Biochemist: The target is UPF0235 protein F2940_03195 from an Actinomycetota bacterium, possibly just one domain of it: MNDPHLWWEGTATGMNLFVRVVPGAKKSEIAAITAEYVRIRLHAQAVEGQANAELLRFIAQWCNVRKSAVSLVNGEHARLKKVAIDGLYCPPDTTMF

The starting binder is a nanobody, numbered sequentially along its chain: QVQLVESGGGLVQPGGSLRLSCVASGFTISKDFINWFRQAPGKEREFVAGVWGRRGYTYYADSVKGRFTVSRDDAKNTVYLQMNSLKPEDTGVYYCKRYIKRSPEPLWGQGTQVTVSS

Predicted starting complex, target first:
């Protein structure tokens, strides 16, 4: 039984996050959590996927998982991005909120 | 032993209020995701409201926003659901659910019945 559509969901091998990104920030951080997505500010410019690379790096750091455990499932060009995290079945705590 | 136990359900008239409790044993809830779900007869379990993390961030399904409030008492290892302005469509068994970071299988409580009827 999957959870309702929240900003995250469990999978057979881990979890997915639903993310909206805001590039060009002074530091990467979680800006807001809503019922449907987490908004993440990124210290990166949108150049040849650099924003996506910083997103995955930031999520790996936040979740304390290897970078290889974090991947972009879809939404490279969409307002809402879906990020998979293997081996972690719910989001960890965050000091930002 | 590790468990969640819900209590506080009952029969109430429309417009009334109830306060549910979810007491945790065998682990500490202060950093966890603890969600309330409900299940009406003949329907699937649906998310109601939850609380997450050391700062106690709360979140709600649209159908209960403004009427229900989640809170957590870390000293009592308990999550509460205050339900106000109850409607017949709030009728169901209410469960709390703990998510486990390293396991695909969550922990569920046994549930407490809420009936809203004239």
């Amino acid at each position: 039984m999957n959870d309702p559509h929240l900003w995250w969901e469990g999978t057979a091998t881990g979890m997915n996050l639903f993310v909206r990104v805001v590039p060009g920030a002074k530091k990467s951080e979680i800006a807001a959590i809503t019922a449907e997505y987490v908004r993440i500010r990124l210290h990166a410019q949108a150049v040849e996927g650099q924003a996506n690379a910083e997103l995955l790096r930031f999520i790996a750091q936040w979740c304390n998982v290897r970078k290889s455990a974090v991947s972009l499932v879809n939404g490279e060009h969409a307002r809402l991005k879906k990020v998979a995290i293997d081996g972690l079945y719910c989001p960890p705590d965050t000091t930002m909120f | 032993q590790v468990q969640l136990v819900e209590s506080g359900g009952g029969l109430v008239q429309p417009g009334g209020s109830l306060r549910l409790s979810c007491v945790a044993s065998g682990f500490t809830i202060s950093k966890d995701f603890i969600n309330w779900f409900r299940q009406a007869p003949g329907k699937e379990r649906e998310f109601v409201a939850g609380v997450w993390g050391r700062r106690g961030y709360t979140y709600y399904a649209d159908s209960v926003k403004g009427r229900f409030t989640v809170s957590r008492d870390d000293a009592k290892n308990t999550v509460y659901l205050q339900m106000n302005s109850l409607k017949p469509e709030d009728t169901g068994v209410y469960y709390c659910k703990r998510y486990i970071k390293r396991s695909p299988e969550p922990l569920w409580g046994q549930g407490t019945q809420v009936t809203v009827s004239s």

Structural biologist: Every structure and every change in binding here is computed rather than measured.

Biochemist: How would you describe the impact of G53D, in the binder's CDR2?

Structural biologist: Negative, most likely. The glycine only grazes target D93, whereas the aspartate presses against it. Binder R54 loses its salt bridge, backbone hydrogen bond and packing with D93, though binder Y57 gains contact with target I33. Putting two negative charges together probably costs binding, and the starting design stays.

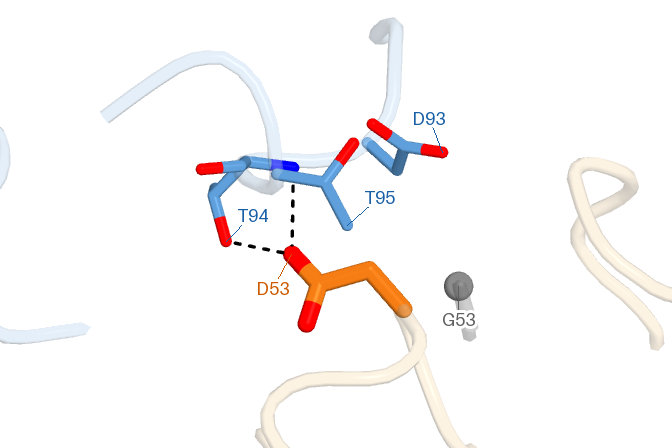
G53D beside target D93, T94 and T95, with the old residue gray, the new one orange and the target's residues blue. Here and below, any dashes link polar atoms that lie close in one sampled model; the description keeps to bonds found in a majority of the models.

Biochemist: Does R55L, in the same loop, gain or lose affinity?

Structural biologist: Neither, by prediction, so it is not kept. The arginine lies against target F97 and hydrogen-bonds to the backbone of target T95, while leucine makes no lasting contact. Binder R54 also loses its salt bridge to target D93. These interactions apparently add little.

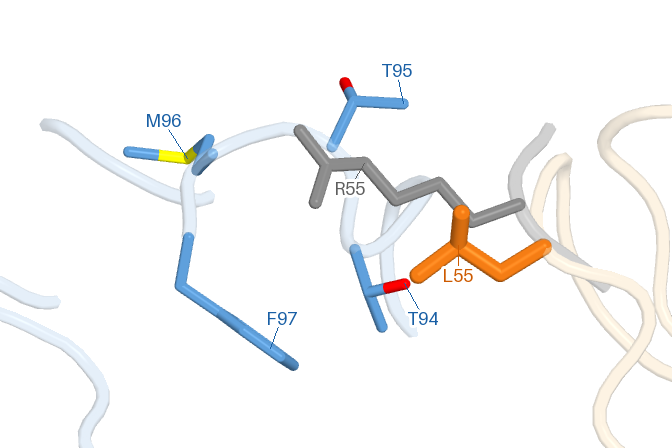
R55L near target T94, T95, M96 and F97.

Biochemist: Tell me whether Y57I, also in CDR2, leaves binding better or worse.

Structural biologist: Predicted binding looks about equal. Isoleucine gives up the ring's contact with target F97, and binder R55 loses its hydrogen bond to target T95. Binder R54 moves its packing from target D93 to T95, which may compensate. We stay with the starting design.

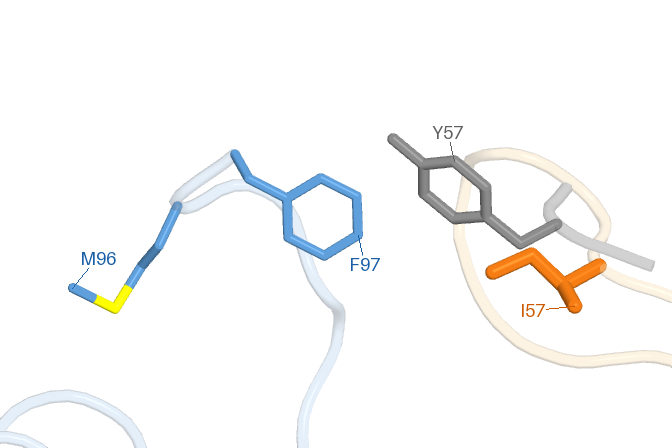
Y57I near target M96 and F97.

Biochemist: What is the impact of K31T, in CDR1?

Structural biologist: Positive, most likely. The lysine hardly reaches target D93 despite their opposite charges. Threonine nestles against it, while binder R54 stops packing there. A short side chain seems to fit this spot better than a long, flexible one. This becomes the best design so far.

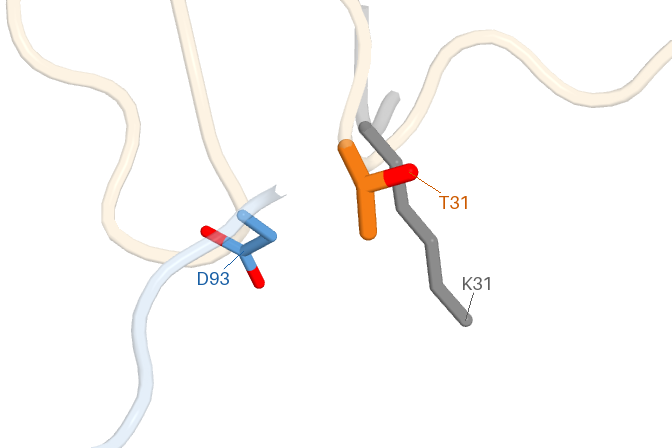
K31T beside target D93.

Biochemist: Does R102L, in CDR3, gain or lose affinity against that design?

Structural biologist: No gain or loss is expected, so arginine stays. It only skims the target around C63 to V65 and G87 to Y89, and leucine just brushes G87 and Y89. Neither seems close enough for its chemistry to matter.

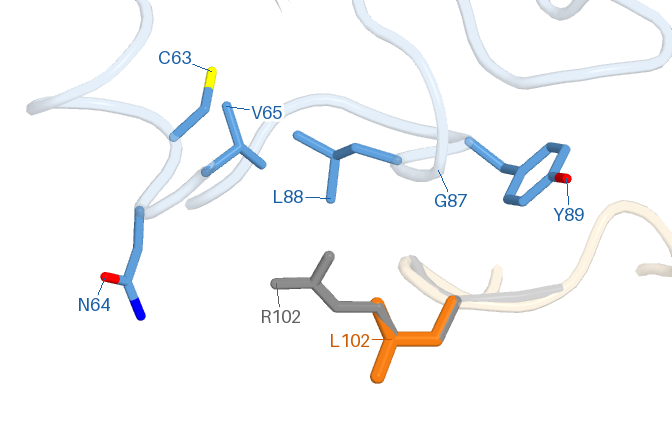
R102L near target C63, N64, V65, G87, L88 and Y89.

Biochemist: Is binding better or worse with D32A/F33L/W52Y, across CDR1 and CDR2?

Structural biologist: Better, the predictions say, and all three carry forward. Like the tryptophan, binder Y52 contacts target W7, I33 and T94, but it also reaches W62, P91 and P92, hydrogen-bonding to W62 and the P92 backbone. A hydroxyl at the ring's tip seems well suited to this largely nonpolar pocket. Binder L33 keeps target W8 and P91 but lets go of H5 and W7, and D32A removes a negative charge near target D93.

The pose shifts, giving binder T31 a backbone hydrogen bond with target T94, while binder F47 and Y59 leave target P4. No single mutation can take the credit.

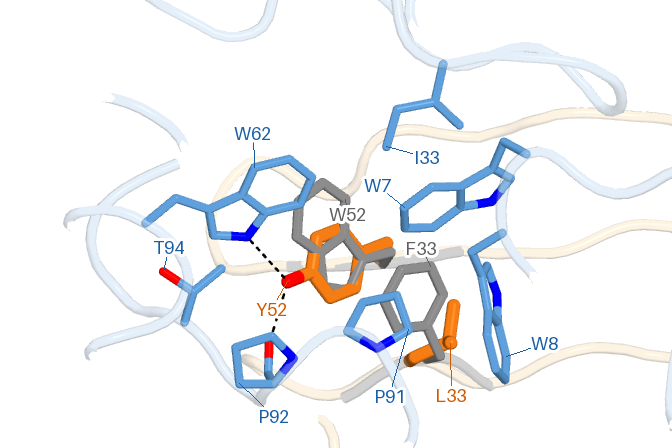
W52Y and F33L among target W7, W8, I33, W62, P91, P92 and T94, with the old binder laid onto the new pose.

Biochemist: How would you describe the impact of L33W/T58V/K101G, one in each CDR?

Structural biologist: Strongly negative, most likely, so it is dropped. Binder K101 packs against target L88 and pairs its backbone with target Y89. Glycine loses both, perhaps by loosening the loop. The tryptophan adds target W7 to the leucine's contacts but may crowd the site, and binder position 58 only grazes target I33 either way. Binder R54 also loses its backbone bond to target T94. The causes can't be separated.

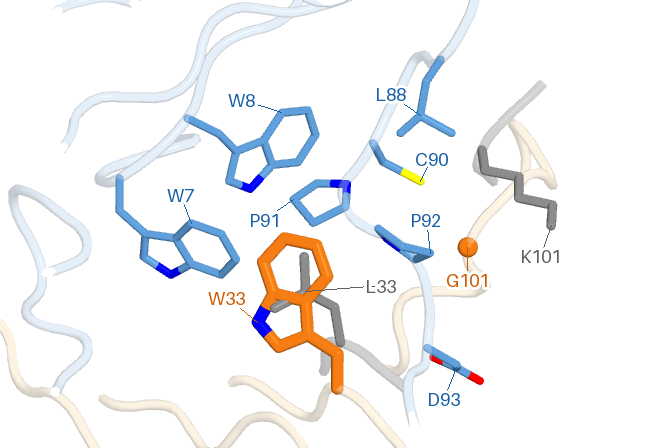
L33W and K101G near target W7, W8, L88 and C90 to D93.

Biochemist: Does Y57M/Y99V/P104V, in CDR2 and CDR3, gain or lose affinity?

Structural biologist: It is predicted to lose a great deal, and no reliable pose emerges. In the best design so far, binder Y57 lies against target I30, I33 and F97 and hydrogen-bonds to the I30 backbone. Binder Y99 hydrogen-bonds to target D3 and contacts W8 and C90, while binder P104 rests on target Y89. Removing both aromatic rings and a stiffening proline may be too much, but the new contacts are unknown. It is set aside.

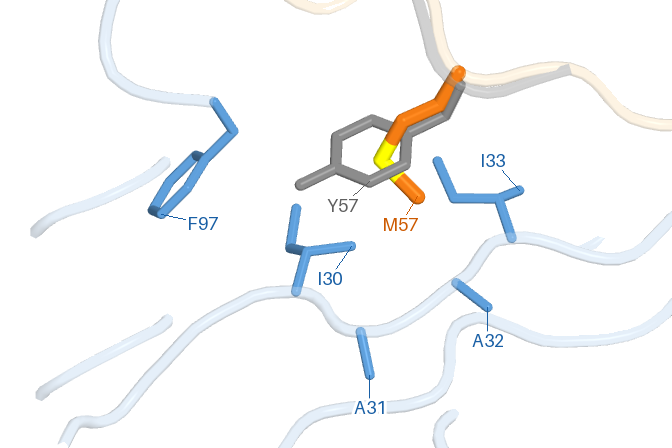
Y57M near target I30 to I33 and F97, with the variant laid onto the earlier design's pose.

Biochemist: Tell me whether A32K/Y57W/R102I, spread over the three loops, binds better or worse.

Structural biologist: Worse, by prediction, so it isn't kept. The lysine forms a salt bridge with target D93, but binder R98 loses its own, so this may be merely an exchange. Tryptophan spreads over target I30 to I33 but lacks the tyrosine's hydrogen bond and its contact with F97. Binder Y59 also loses a hydrogen bond to target W7. Binder position 102 remains peripheral.

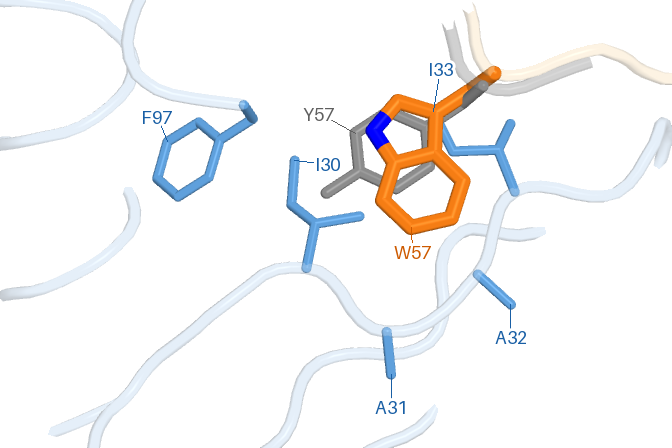
Y57W against target I30 to I33 and F97.

Biochemist: What about the impact of L33F/G53Y/Y59E, in CDR1 and CDR2?

Structural biologist: Very negative, most likely, and it is discarded. Binder Y59 covers target W7, I33, T34 and A35, whereas glutamate offers only hydrogen bonds, to H5 and W7. The phenylalanine trades target W8 for C90, and the new tyrosine leans on target P92 to T94. The pose shifts, and binder T31 loses target T94 and T95. Lost nonpolar packing and added bulk could both contribute.

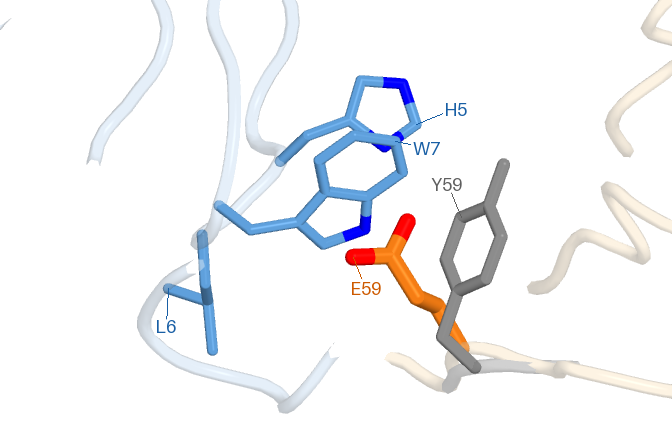
Y59E near target H5, L6 and W7, with the old binder laid onto the new pose.

Biochemist: Does Y52R alone gain or lose affinity?

Structural biologist: It loses heavily in the predictions. Of the tyrosine's whole pocket, arginine touches only target W7, and the hydrogen bonds to W62 and P92 disappear. The binder shifts, pulling its T31 off target D93 and T94. A flexible, charged chain seems a poor replacement for a ring among tryptophans and prolines. Tyrosine stays.

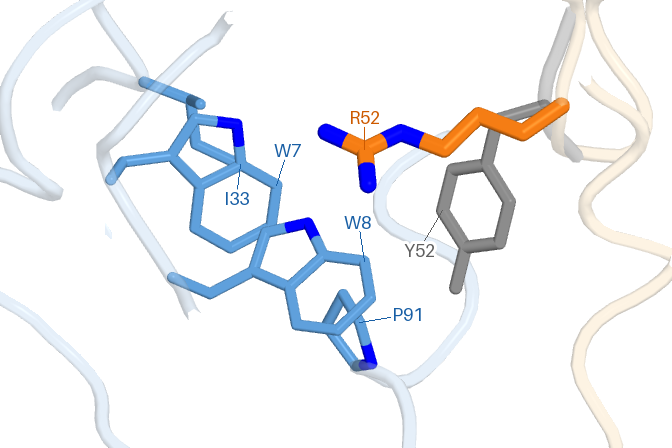
Y52R near target W7, W8, I33 and P91, with the old binder laid onto the new pose.

Biochemist: Is binding better or worse with S103V, in CDR3?

Structural biologist: Neither; the modelled binding is about equal. Serine and valine both just brush target Y89, so the extra nonpolar surface probably has little to bury against. We keep serine.

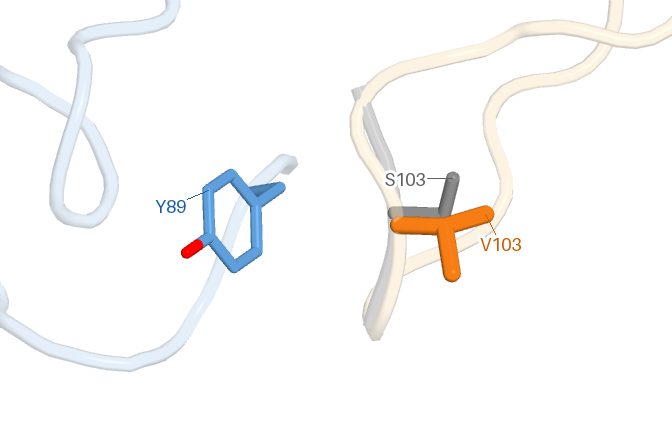
S103V beside target Y89.

Biochemist: How would you describe the impact of R54S/R55K/K101Q, in CDR2 and CDR3?

Structural biologist: Negligible, most likely, so none carries forward. Serine keeps the backbone pairing with target T94 and adds hydrogen bonds to the T94 and T95 backbone. Both CDR2 positions lose their backbone bonds to target F97, though lysine still packs there and binder Y57 gains a bond to it. Glutamine retains target L88 and Y89 and adds C90, P92 and a hydrogen bond to D93. Gains and losses may cancel.

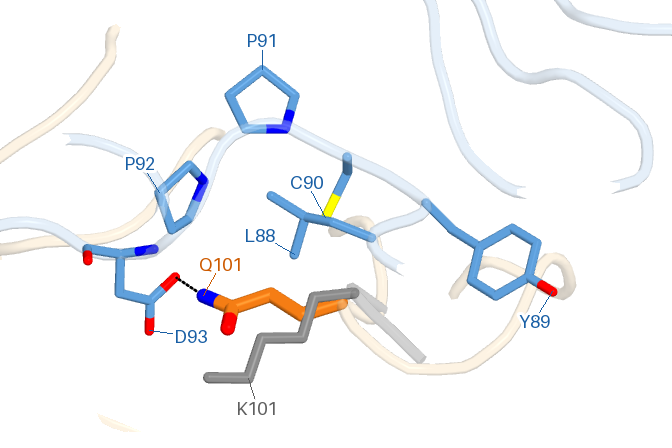
K101Q along target L88 to D93.

Biochemist: Does L33K/Y57H/R98Q, touching every CDR, gain or lose affinity?

Structural biologist: A large loss is predicted, with no trustworthy pose, so it is dropped. It puts a charge where binder L33 meets target W8 and P91, shrinks the ring lying against target I30, I33 and F97, and removes binder R98's salt bridge to target D93. Any of these might hurt.

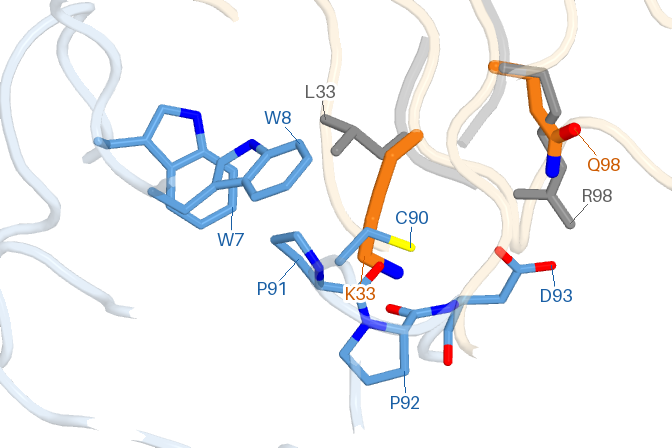
L33K and R98Q near target W7, W8 and C90 to D93, with the variant laid onto the earlier design's pose.

Biochemist: Tell me whether Y59F/I100F/K101R, in CDR2 and CDR3, binds better or worse.

Structural biologist: Better, by prediction, making it the best design so far. Arginine keeps the lysine's contacts with target L88 and Y89, and its guanidinium group can reach the backbone of target C63 and N64, where new hydrogen bonds form. Binder F59 still covers target W7, I33 and T34, giving up A35 and the hydrogen bond to W7. Binder position 100 only grazes target Y89 and C90 either way. Arginine is a plausible contributor, but its effect isn't isolated.

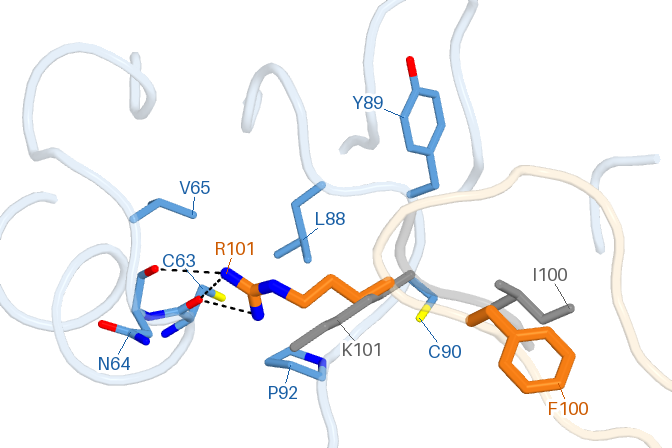
K101R and I100F near target C63 to V65, L88 to C90 and P92.

Biochemist: What is the impact of Y99E, in CDR3?

Structural biologist: Negative, most likely. Glutamate still touches target W8 and C90 but loses the tyrosine's packing and hydrogen bond with target D3. The like charges probably repel, so tyrosine stays.

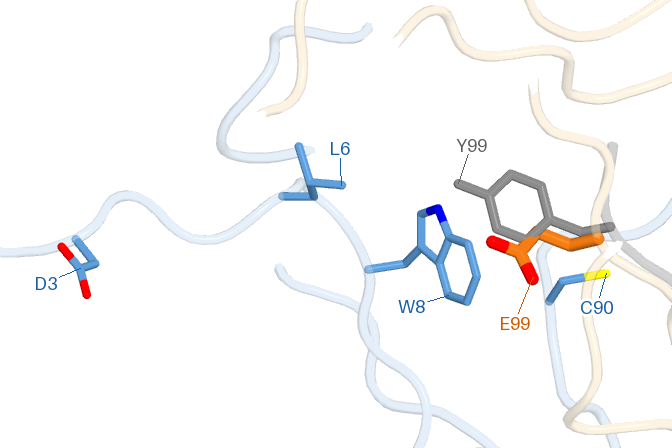
Y99E near target D3, L6, W8 and C90.

Biochemist: Does Y52N/Y57F/F59L, all in CDR2, gain or lose affinity?

Structural biologist: It is expected to lose a lot. Asparagine keeps the hydrogen bond to target P92 but none of the ring's packing. Phenylalanine loses target I30, and leucine slips off target W7 and I33. The pose shifts, and although binder R101 gains target C90 to P92, binder T31 loses target T94 and T95. This fits a need for aromatic bulk at binder position 52, though the other mutations may share the blame.

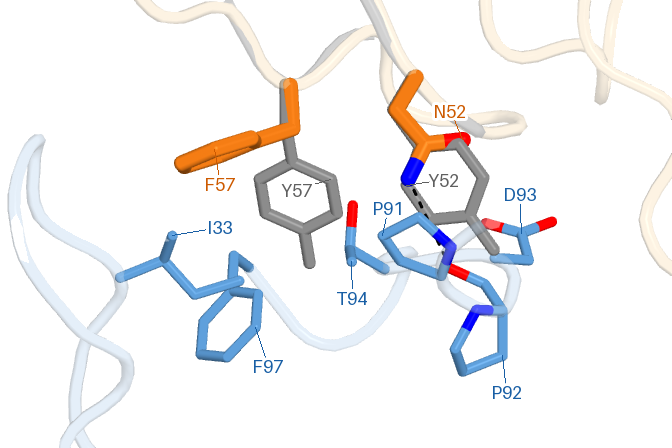
Y52N and Y57F near target I33, P91 to T94 and F97, with the old binder laid onto the new pose.

Biochemist: Which design is best overall?

Structural biologist: K31T/D32A/F33L/W52Y/Y59F/I100F/K101R, which has a confidently modelled interface and is predicted to bind far better than the start: QVQLVESGGGLVQPGGSLRLSCVASGFTISTALINWFRQAPGKEREFVAGVYGRRGYTFYADSVKGRFTVSRDDAKNTVYLQMNSLKPEDTGVYYCKRYFRRSPEPLWGQGTQVTVSS

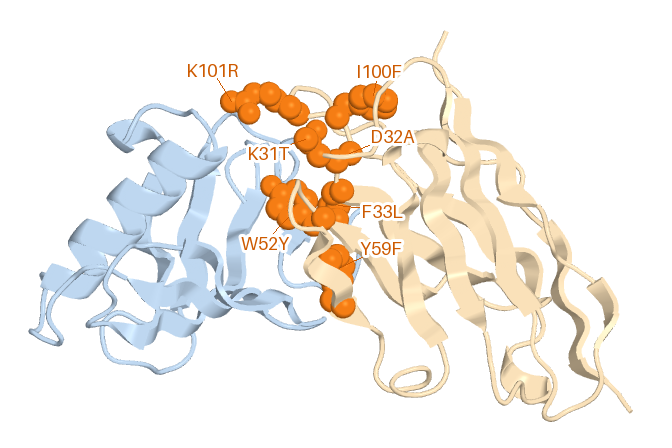
The final complex, with the target pale blue, the binder pale orange and the side chains that differ from the start as orange spheres.

Biochemist: So what does this target want from a binder?

Structural biologist: The predictions favor a tyrosine at binder position 52, filling the pocket around target W7, I33, W62, P91 and P92 and hydrogen-bonding within it. They also favor tyrosine at 99 against target D3, W8 and C90, and threonine at 31 against target D93 to T95.

The evidence is less direct for the binder's leucine at 33, tyrosine at 57 and aromatic ring at 59, which cover nonpolar patches, and for arginine at 101, which binds the target's backbone. Binder K97 and R98 pair with target D3 and D93, respectively, while binder positions 55, 102 and 103 look tolerant.

The predictions argue against acidic side chains beside target D3 or D93, against charged or small replacements for the rings at binder positions 52 and 59, and, more tentatively, against glycine at 101.